Designing a small binder for threonylcarbamoyl-AMP synthase

The binder covers a patch of threonylcarbamoyl-AMP synthase made of several strands, the loops around them and a short stretch of helix. The surface mixes hydrophobic side chains with charged and polar ones.

The target sequence is: MDNFEQVLNALQQGEVIAYPTEGVFGVGCDPDNPDAIQKLLDLKQRPVEKGLILIAASYEQLLPYIDESQLTPEQLATVHATWPGPYTWIMPASDKVSNWVSGQFDSIAVRVTDHPLVQKMCNAFGKPLTSTSANLSGLPPCMTTEEVEQQLGDKLVAILRGETSGRDKPSEIRDAKTSQILRQG

The starting design, a helical minibinder of 93 residues, is: SYEELRERFFERMYREFPKQQDFMSEEEFEKVLEIVDEAFDELLDQYPDEPVTEEDIKHFLKEYFQVYALDSDDDDVIVRFFIRFLKDEDEDR

Modelled complex:
Amino acid sequence: MDNFEQVLNALQQGEVIAYPTEGVFGVGCDPDNPDAIQKLLDLKQRPVEKGLILIAASYEQLLPYIDESQLTPEQLATVHATWPGPYTWIMPASDKVSNWVSGQFDSIAVRVTDHPLVQKMCNAFGKPLTSTSANLSGLPPCMTTEEVEQQLGDKLVAILRGETSGRDKPSEIRDAKTSQILRQG
Amino acid sequence: SYEELRERFFERMYREFPKQQDFMSEEEFEKVLEIVDEAFDELLDQYPDEPVTEEDIKHFLKEYFQVYALDSDDDDVIVRFFIRFLKDEDEDR
């Protein structure tokens, strides 16, 4: 079984996986599986209140998690014009989103990535992944598969081997309702 | 004016901090003030000539702190204070 299928199987079984993104490696899991998210939060020593990003291969994968009724067609068009790409948007959360993903907020941070390996994984999985940086608390985010193996290898069952896109800045984060930039990309 | 709304917001934060001293240190409160100050600077940089309402400011600050929470690995008390502070401000209306 190759690395991709090994990682996909782990993901489907409710495990936390590591994977490359645009700039750093991330860790993530099934957004609909509270046990998987608990494993992720324990790994990171991260309180549930902080929330997580959802990363997807297409907007259609994100649709179940977004309450589009709170956005105008013009606001949605602005969001769609940036995707796929290194742009994260804060969007209203639908009833499908558990507090395991949204934390203490009414909205969620979502991205349709152009990273080909993440696209392949999300398409094979059939839905988005939760996403946060691949690091233990207080350590720098991992930038390579080898760094993930060294820092997290004894705590993860599956690491998707690959390369980041080489971006040296995080994704830009914007508010879908106002188009305001919340984090520079 | 924008400066009057900013000053009033900070005055309220200073007024509320003594009520929170059992949950948050003075150093943690200073960090909250730094983040709020950065958020106000960012809001003005993006919209220097537009009139802003108190509601616009609260919405931006809430979203700005959500992003801070996403990026932060270690610092949760700051986010909890700010979410609670925004809720208490709404109740004072």
């Amino acid at each position: 079984m190759d690395n991709f299928e090994q990682v996909l199987n782990a993901l489907q079984q409710g495990e936390v996986i590591a994977y490359p993104t645009e700039g750093v490696f991330g860790v993530g899991c099934d957004p609909d599986n509270p046990d998987a998210i608990q494993k992720l939060l324990d790994l990171k020593q991260r309180p549930v209140e902080k929330g997580l990003i959802l990363i997807a291969a297409s907007y259609e994968q994100l649709l179940p998690y977004i309450d589009e009724s709170q956005l105008t067609p013009e606001q949605l068009a602005t969001v769609h014009a940036t995707w796929p790409g290194p742009y994260t948007w804060i969007m209203p959360a639908s009833d499908k989103v558990s507090n395991w993903v949204s934390g203490q907020f009414d909205s969620i941070a979502v991205r349709v990535t152009d990273h080909p390996l993440v696209q392949k994984m999300c398409n094979a999985f059939g839905k988005p992944l939760t996403s946060t940086s691949a690091n233990l608390s207080g350590l720098p985010p991992c930038m390579t598969t080898e760094e993930v193996e060294q820092q997290l290898g004894d705590k993860l069952v599956a690491i998707l081997r690959g390369e980041t896109s080489g971006r040296d800045k995080p994704s830009e984060i914007r508010d879908a309702k106002t188009s305001q930039i919340l984090r520079q990309g | 004016s924008y400066e009057e709304l900013r000053e009033r917001f900070f005055e309220r934060m200073y007024r509320e901090f003594p009520k929170q001293q059992d949950f948050m240190s003075e150093e943690e409160f200073e960090k909250v003030l730094e983040i709020v100050d950065e958020a106000f600077d960012e809001l003005l940089d993006q919209y220097p000539d537009e009139p802003v309402t108190e509601e616009d400011i609260k919405h931006f600050l809430k979203e700005y702190f959500q992003v801070y929470a996403l990026d932060s690995d270690d610092d949760d008390v700051i986010v909890r204070f700010f979410i609670r502070f925004l809720k208490d401000e709404d109740e004072d209306r």

All structures and changes in binding here are computed, and none is measured. Each variant is built on and compared with the baseline, the best design so far. Mutations are always in the binder, and target residues are identified as the target's.

A quick check on lysine in place of Glu63, lysine in place of Ala69 and asparagine in place of Asp73: gain, loss or wash?

Prediction: a large loss, with no reliable bound structure. In the baseline, Ala69 on the third helix nestles against the target's Lys50 and Phe105, and Asp73 in the following loop pairs with the target's Lys44. Crowding and a lost charge pair are plausible causes, but the effect of Lys63 cannot be separated from them.

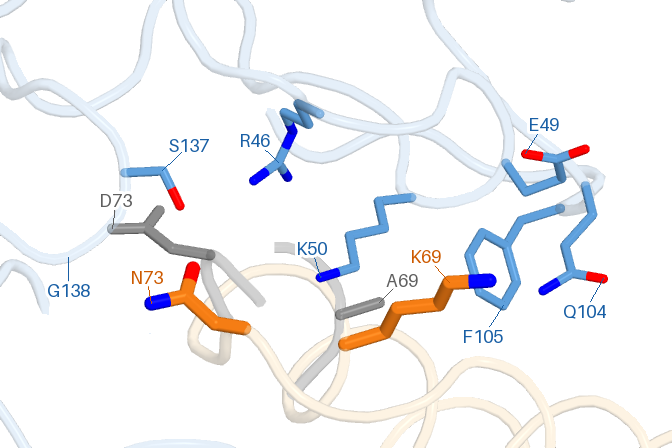
Lysine in place of Ala69 and asparagine in place of Asp73 near the target's Lys50, Phe105 and Gly138, with old side chains gray, new ones orange and target residues blue. Only one of the repeated predictions is pictured each time, with dashes for its possible hydrogen bonds; the text goes by what most predictions agree on, which may be fewer bonds.

Might glutamine in place of both Glu42 and Tyr47, glutamate in place of Lys62 and arginine in place of Lys87 be expected to weaken binding?

Prediction: no, binding should improve. Gln42 shifts its hydrogen bond from the target's Gln184 to the backbone of the target's Ile181. Gln47 hydrogen-bonds to the target's Gln180, where tyrosine only packed. Arg87 newly reaches the backbone of the target's Gln104, while Glu62 makes little contact. These polar partnerships probably help as a group, and all four mutations enter the baseline.

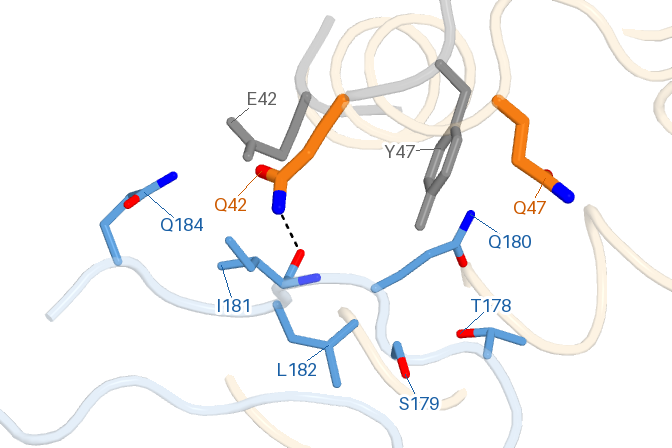
Glutamine in place of Glu42 and Tyr47, beside the target's Gln180, Ile181 and Gln184.

Would valine in place of both Gln46 and Gln66, with histidine in place of Val79, help or hurt?

Prediction: hurt, badly. Gln46 and Gln66 hydrogen-bond to the target's backbone at Ile181 and Ser107, respectively, which valine's side chain cannot do. Val66 also loses the packing on the target's Ile90. His79 finds the target's Glu49 and Lys50, but that apparently cannot compensate.

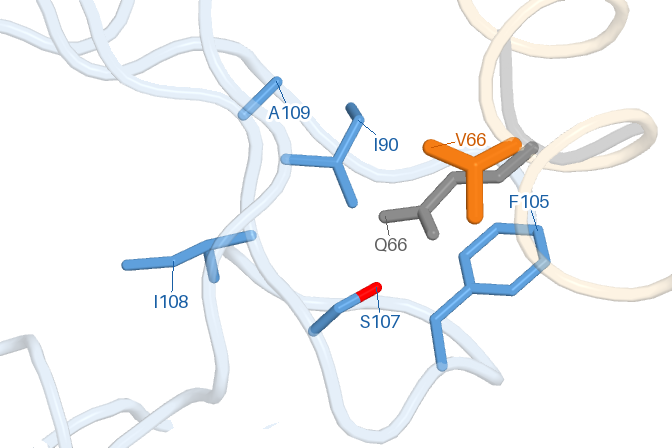
Valine in place of Gln66, near the target's Ile90, Phe105 and Ser107.

What happens to predicted affinity with proline in place of Gln42, valine in place of Gln46 and glutamate in place of Asp73?

Prediction: it falls. Both second-helix positions let go of the target's Ile181, and proline may also strain the helix. Glu73 keeps aspartate's charge but loses its hydrogen bonds to the target's Lys50, Asn135 and Gly138, suggesting that side-chain length matters too.

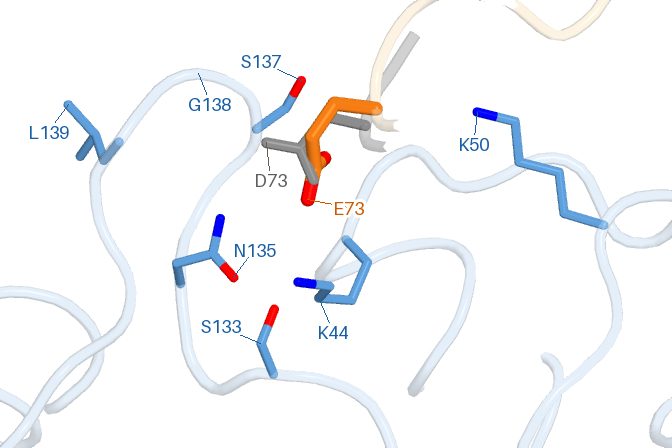
Glutamate in place of Asp73, near the target's Lys50, Asn135 and Gly138.

Would a variant with lysine in place of Glu26, serine in place of Gln47, proline in place of Asp74 and serine in place of Asp75 bind less well than the baseline?

Prediction: yes, far less well. Ser47 drops the hydrogen bond to the target's Gln180, and Pro74 drops a backbone hydrogen bond to the target's Lys50. Proline lacks a backbone NH and restricts loop shape, making it a likely suspect. Positions 26 and 75 have little or no contact either way.

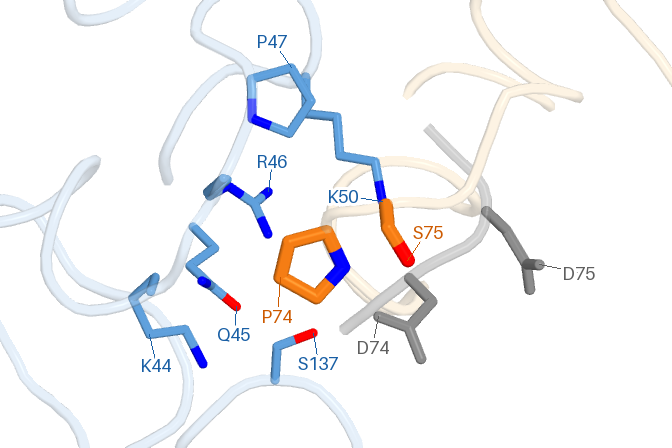
Proline in place of Asp74 and serine in place of Asp75 near the target's Pro47 and Lys50, with the old binder overlaid on the new pose.

A quick check on phenylalanine in place of Tyr2 and alanine in place of Asp74: gain, loss or wash?

Prediction: a wash, so the baseline stays. Position 2 is off the interface, and alanine preserves the backbone bond to the target's Lys50. Nearby, Asp71 loses its salt bridge to the target's Arg183 while Ser72 gains hydrogen bonds to the target's Lys44 and Ser133, changes that may cancel.

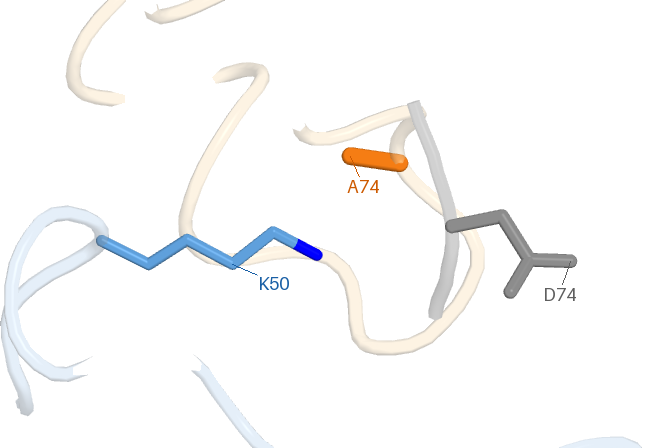
Alanine in place of Asp74 beside the target's Lys50, with the old binder overlaid on the new pose.

Might aspartate in place of Gln66 and glutamate in place of Asp74 be expected to weaken binding?

Prediction: yes, severely, and the binder's placement becomes uncertain. Gln66 lies against the target's Ile90 and Phe105 while bonding to the backbone of the target's Ser107. A shorter, charged group would suit that partly hydrophobic niche poorly. Since position 74 has just tolerated alanine, suspicion falls mainly on Asp66.

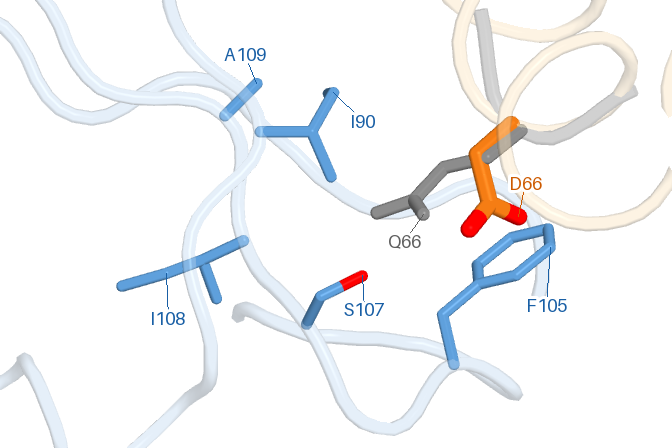
Aspartate in place of Gln66, overlaid on the earlier pose near the target's Ile90, Phe105 and Ser107.

Would tyrosine in place of Gln42, serine in place of Gln66, glutamine in place of Asp71 and alanine in place of Asp73 help or hurt?

Prediction: hurt greatly, with no trustworthy complex to inspect. Serine is probably too short for Gln66's niche. Gln71 cannot form a salt bridge with the target's Arg183, and Ala73 has no polar side chain for the target's Asn135. With Gln42 also replaced, the blame cannot be divided.

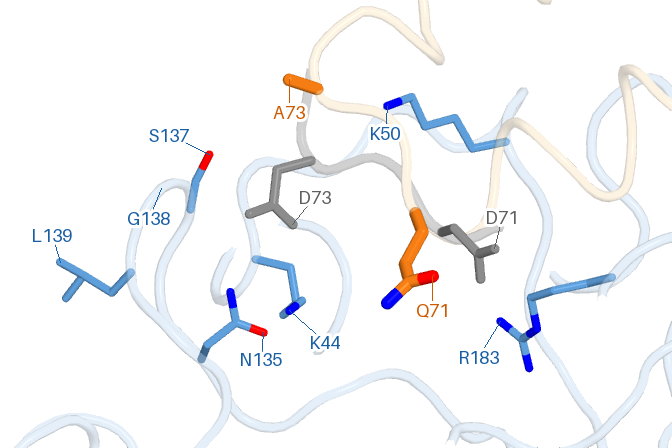
Glutamine in place of Asp71 and alanine in place of Asp73, overlaid on the earlier pose near the target's Asn135, Gly138 and Arg183.

What happens to predicted affinity with phenylalanine in place of Ala69 and lysine in place of Arg80?

Prediction: it falls. Phe69 packs against the target's Lys50 and Phe105 just as alanine does, so its bulk buys no new partner. Lys80 gives up only glancing contacts, and Asp73 loses its bond to the target's Gly138. Crowding at 69 is possible, though the contacts do not settle it.

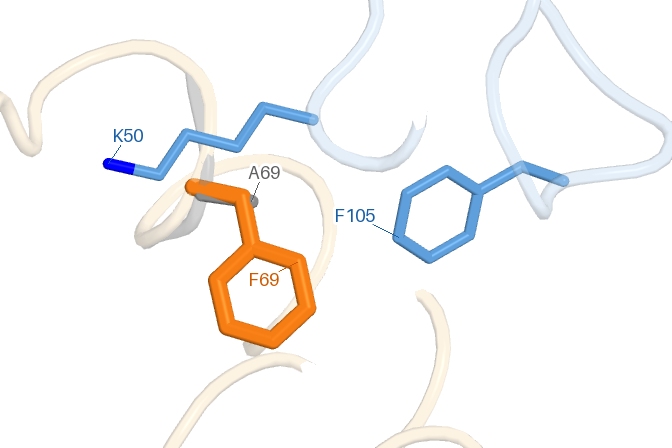
Phenylalanine in place of Ala69, beside the target's Lys50 and Phe105.

Would a variant with tryptophan in place of Asp71 and lysine in place of Arg80 bind less well than the baseline?

Prediction: yes, less well. Trp71 merely grazes the target's Arg183, aspartate's salt-bridge partner, although Lys80 gains a bridge to the target's Glu49. The Arg183 pairing was lost earlier without a net cost, so the accompanying loss of hydrogen bonds from Ser72 and Asp73 may matter too.

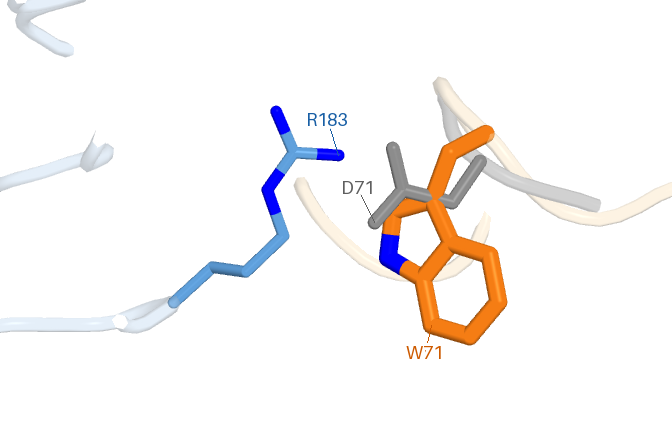
Tryptophan in place of Asp71, beside the target's Arg183.

A quick check on leucine in place of Phe40 and glycine in place of Asp76: gain, loss or wash?

Prediction: a gain. Position 40 has no lasting target contact, and Gly76 gives up packing on the target's Pro47. Elsewhere, though, Asp74 forms a salt bridge with the target's Lys50 and Val79 settles onto the target's Phe105. Glycine's flexibility may let the loop seat better. Both mutations are carried forward.

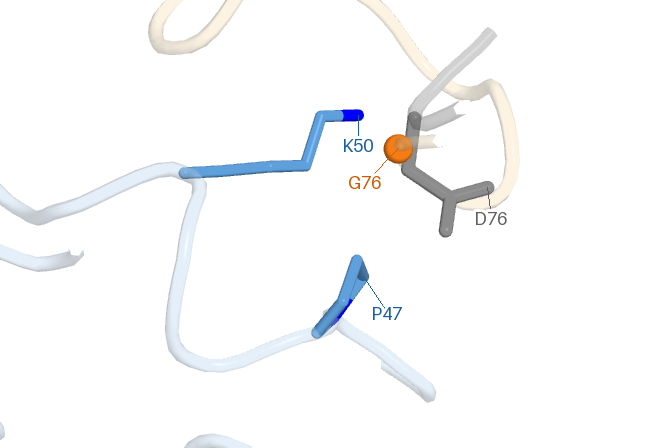
Glycine in place of Asp76, near the target's Pro47 and Lys50.

Might glycine in place of Glu63, methionine in place of Ile83 and aspartate in place of Arg93 be expected to weaken binding?

Prediction: no, it should strengthen. Glu63 packs on the target's Ile90 and Leu182 but holds a negative charge close to the target's Asp175. Glycine removes that repulsion, and His59 now packs on that aspartate. Given the earlier lysine variant, a long charged side chain of either sign may be unwelcome here. Met83 keeps isoleucine's contacts with the target's Gln104 and Phe105, Asp93 makes none, and Gln42 loses its bond to the target's Ile181. All three mutations join the baseline.

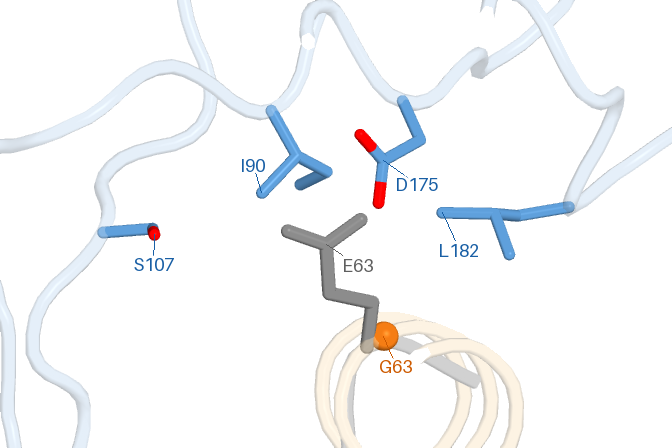
Glycine in place of Glu63, near the target's Ile90, Asp175 and Leu182.

Would methionine in place of His59, valine in place of Ala69, glutamate in place of Asp75 and lysine in place of Arg80 help or hurt?

Prediction: hurt a great deal. Met59 trades a hydrogen bond to the target's Asp175 for packing on the target's Lys177. Val69 loses the backbone bond to the target's Arg46, and Asp74 loses its salt bridge. Glu75 stays marginal and Lys80 keeps arginine's pairing with the target's Glu49, so positions 59 and 69 look the likelier causes.

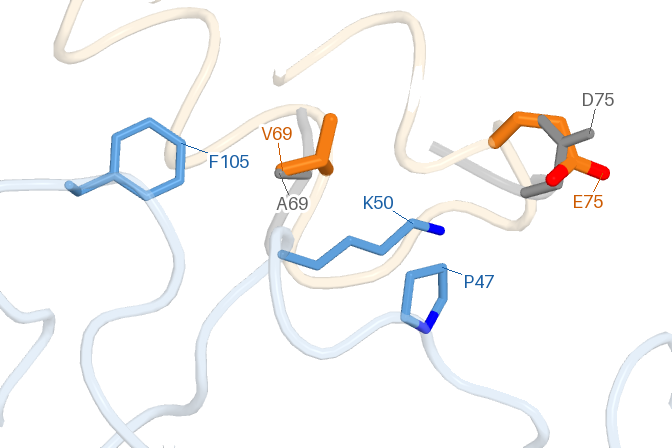
Valine in place of Ala69 and glutamate in place of Asp75, near the target's Pro47, Lys50 and Phe105.

What happens to predicted affinity with glutamate in place of Asp73, phenylalanine in place of both Gly76 and Val79, and serine in place of Met83?

Prediction: it falls steeply. On the fourth helix, Ser83 loses methionine's packing and Phe79 shifts toward the target's Glu49 and Gln104, so neither covers the target's Phe105. Glu73 and Phe76 add no firm contact, and Asp74 releases the target's Lys50. Both hydrophobic cover and loop fit appear to suffer.

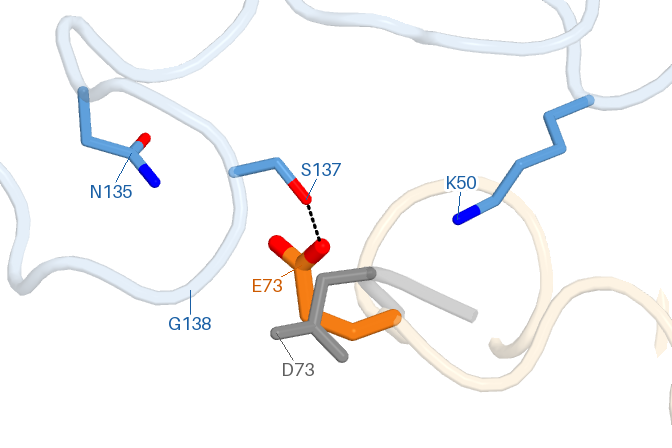
Glutamate in place of Asp73, near the target's Lys50, Ser137 and Gly138.

Would a variant with serine in place of Gln47 and glycine in place of Asp49 bind less well than the baseline?

Prediction: no, about as well, and the baseline is unchanged. Ser47 again loses the hydrogen bond to the target's Gln180, while position 49 stays clear of the target. That bond seems dispensable, which strengthens the earlier suspicion of Pro74.

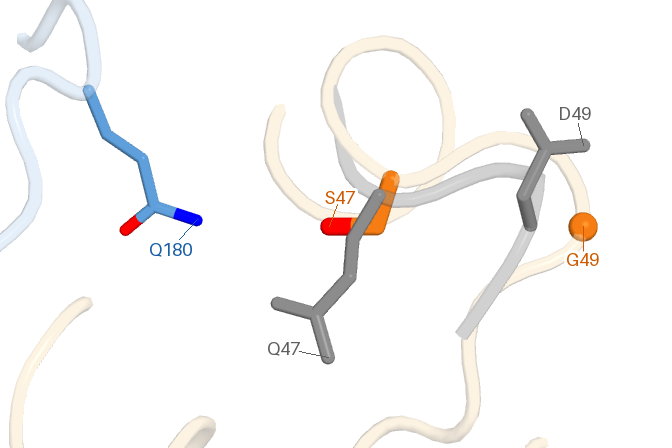
Serine in place of Gln47 and glycine in place of Asp49, with the target's Gln180.

A quick check on threonine in place of Ser72 and alanine in place of Asp74: gain, loss or wash?

Prediction: a loss. Both positions keep their backbone bonds to the target's Lys50, but Ser72's side-chain hydrogen bond and Asp74's salt bridge to that lysine disappear. Alanine may have been harmless earlier because Asp74 had no salt bridge to lose then.

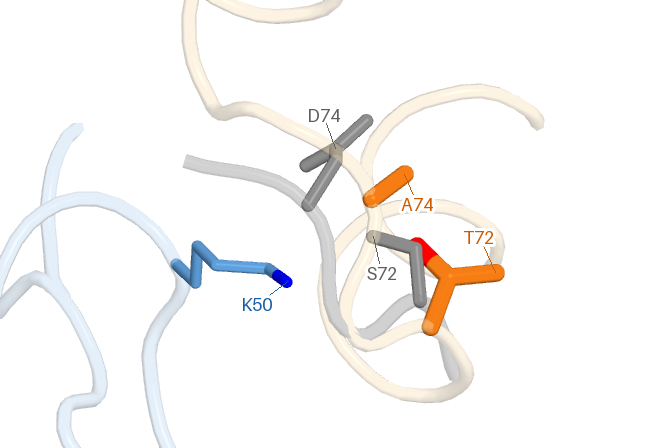
Threonine in place of Ser72 and alanine in place of Asp74, beside the target's Lys50.

Might lysine in place of Leu5, tyrosine in place of Phe17 and alanine in place of Asp74 be expected to weaken binding?

Prediction: yes, poorer binding is expected. Ala74 again forfeits the salt bridge to the target's Lys50, and Asp71 leaves the target's Arg183. The shared mutation points to Asp74, though the two first-helix mutations, away from the target, could disturb the binder's fold.

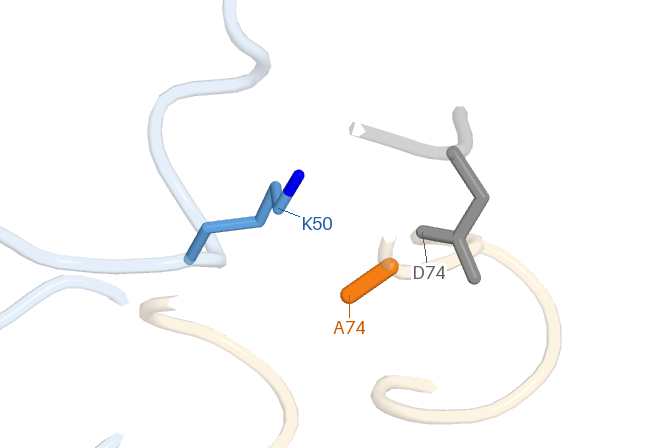
Alanine in place of Asp74, beside the target's Lys50.

Would glycine in place of Leu43, tyrosine in place of Ala69, aspartate in place of Leu70 and lysine in place of Arg80 help or hurt?

Prediction: hurt severely, leaving no dependable binding pose. Leu70 packs on the target's Leu52 and Ile53, where burying a charge would probably be costly. Tyrosine may crowd Ala69's spot, and Gly43 could loosen the second helix. The conservative change at 80 is a less obvious suspect.

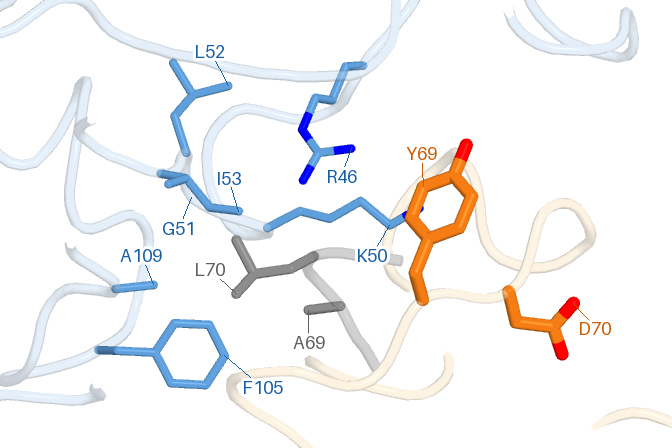
Tyrosine in place of Ala69 and aspartate in place of Leu70, overlaid on the earlier pose near the target's Leu52, Ile53 and Phe105.

The best design overall is therefore the baseline carrying Leu40, Gln42, Gln47, Glu62, Gly63, Gly76, Met83, Arg87 and Asp93. It is predicted to bind far better than the start, with a confidently modelled interface.

Its sequence is: SYEELRERFFERMYREFPKQQDFMSEEEFEKVLEIVDEALDQLLDQQPDEPVTEEDIKHFLEGYFQVYALDSDDDGVIVRFFMRFLRDEDEDD

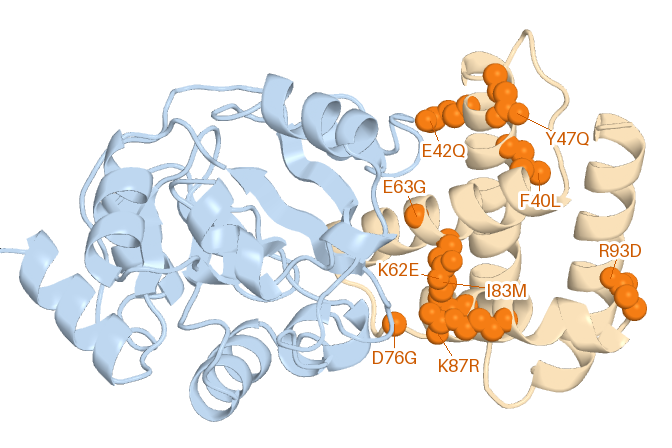
The whole final complex, with the target pale blue, the binder pale orange and side chains that differ from the start as orange spheres.

What, then, does this target want? With the caution that mutations were always tried in groups, the predictions favor a third helix with glutamine at 66 for the target's Ser107 backbone, a small alanine at 69, and hydrophobic Phe60, Val67 and Leu70 against the target's Leu182, Ile173, Leu52 and Ile53. Medium-sized hydrophobic residues at 79 and 83 cover the target's Phe105.

Around this center they favor matched polar groups: Gln46 for the target's Ile181 backbone, His59 for its Asp175, Asp71 for its Arg183, Ser72 and Asp74 for its Lys50, Arg80 for its Glu49 and Arg87 for its Gln104 backbone. Glycine appears to suit 63 and 76. The things to avoid are negative charge beside the target's Asp175, bulk at 69, shorter side chains at 46 and 66, charge at 70 and proline at 74.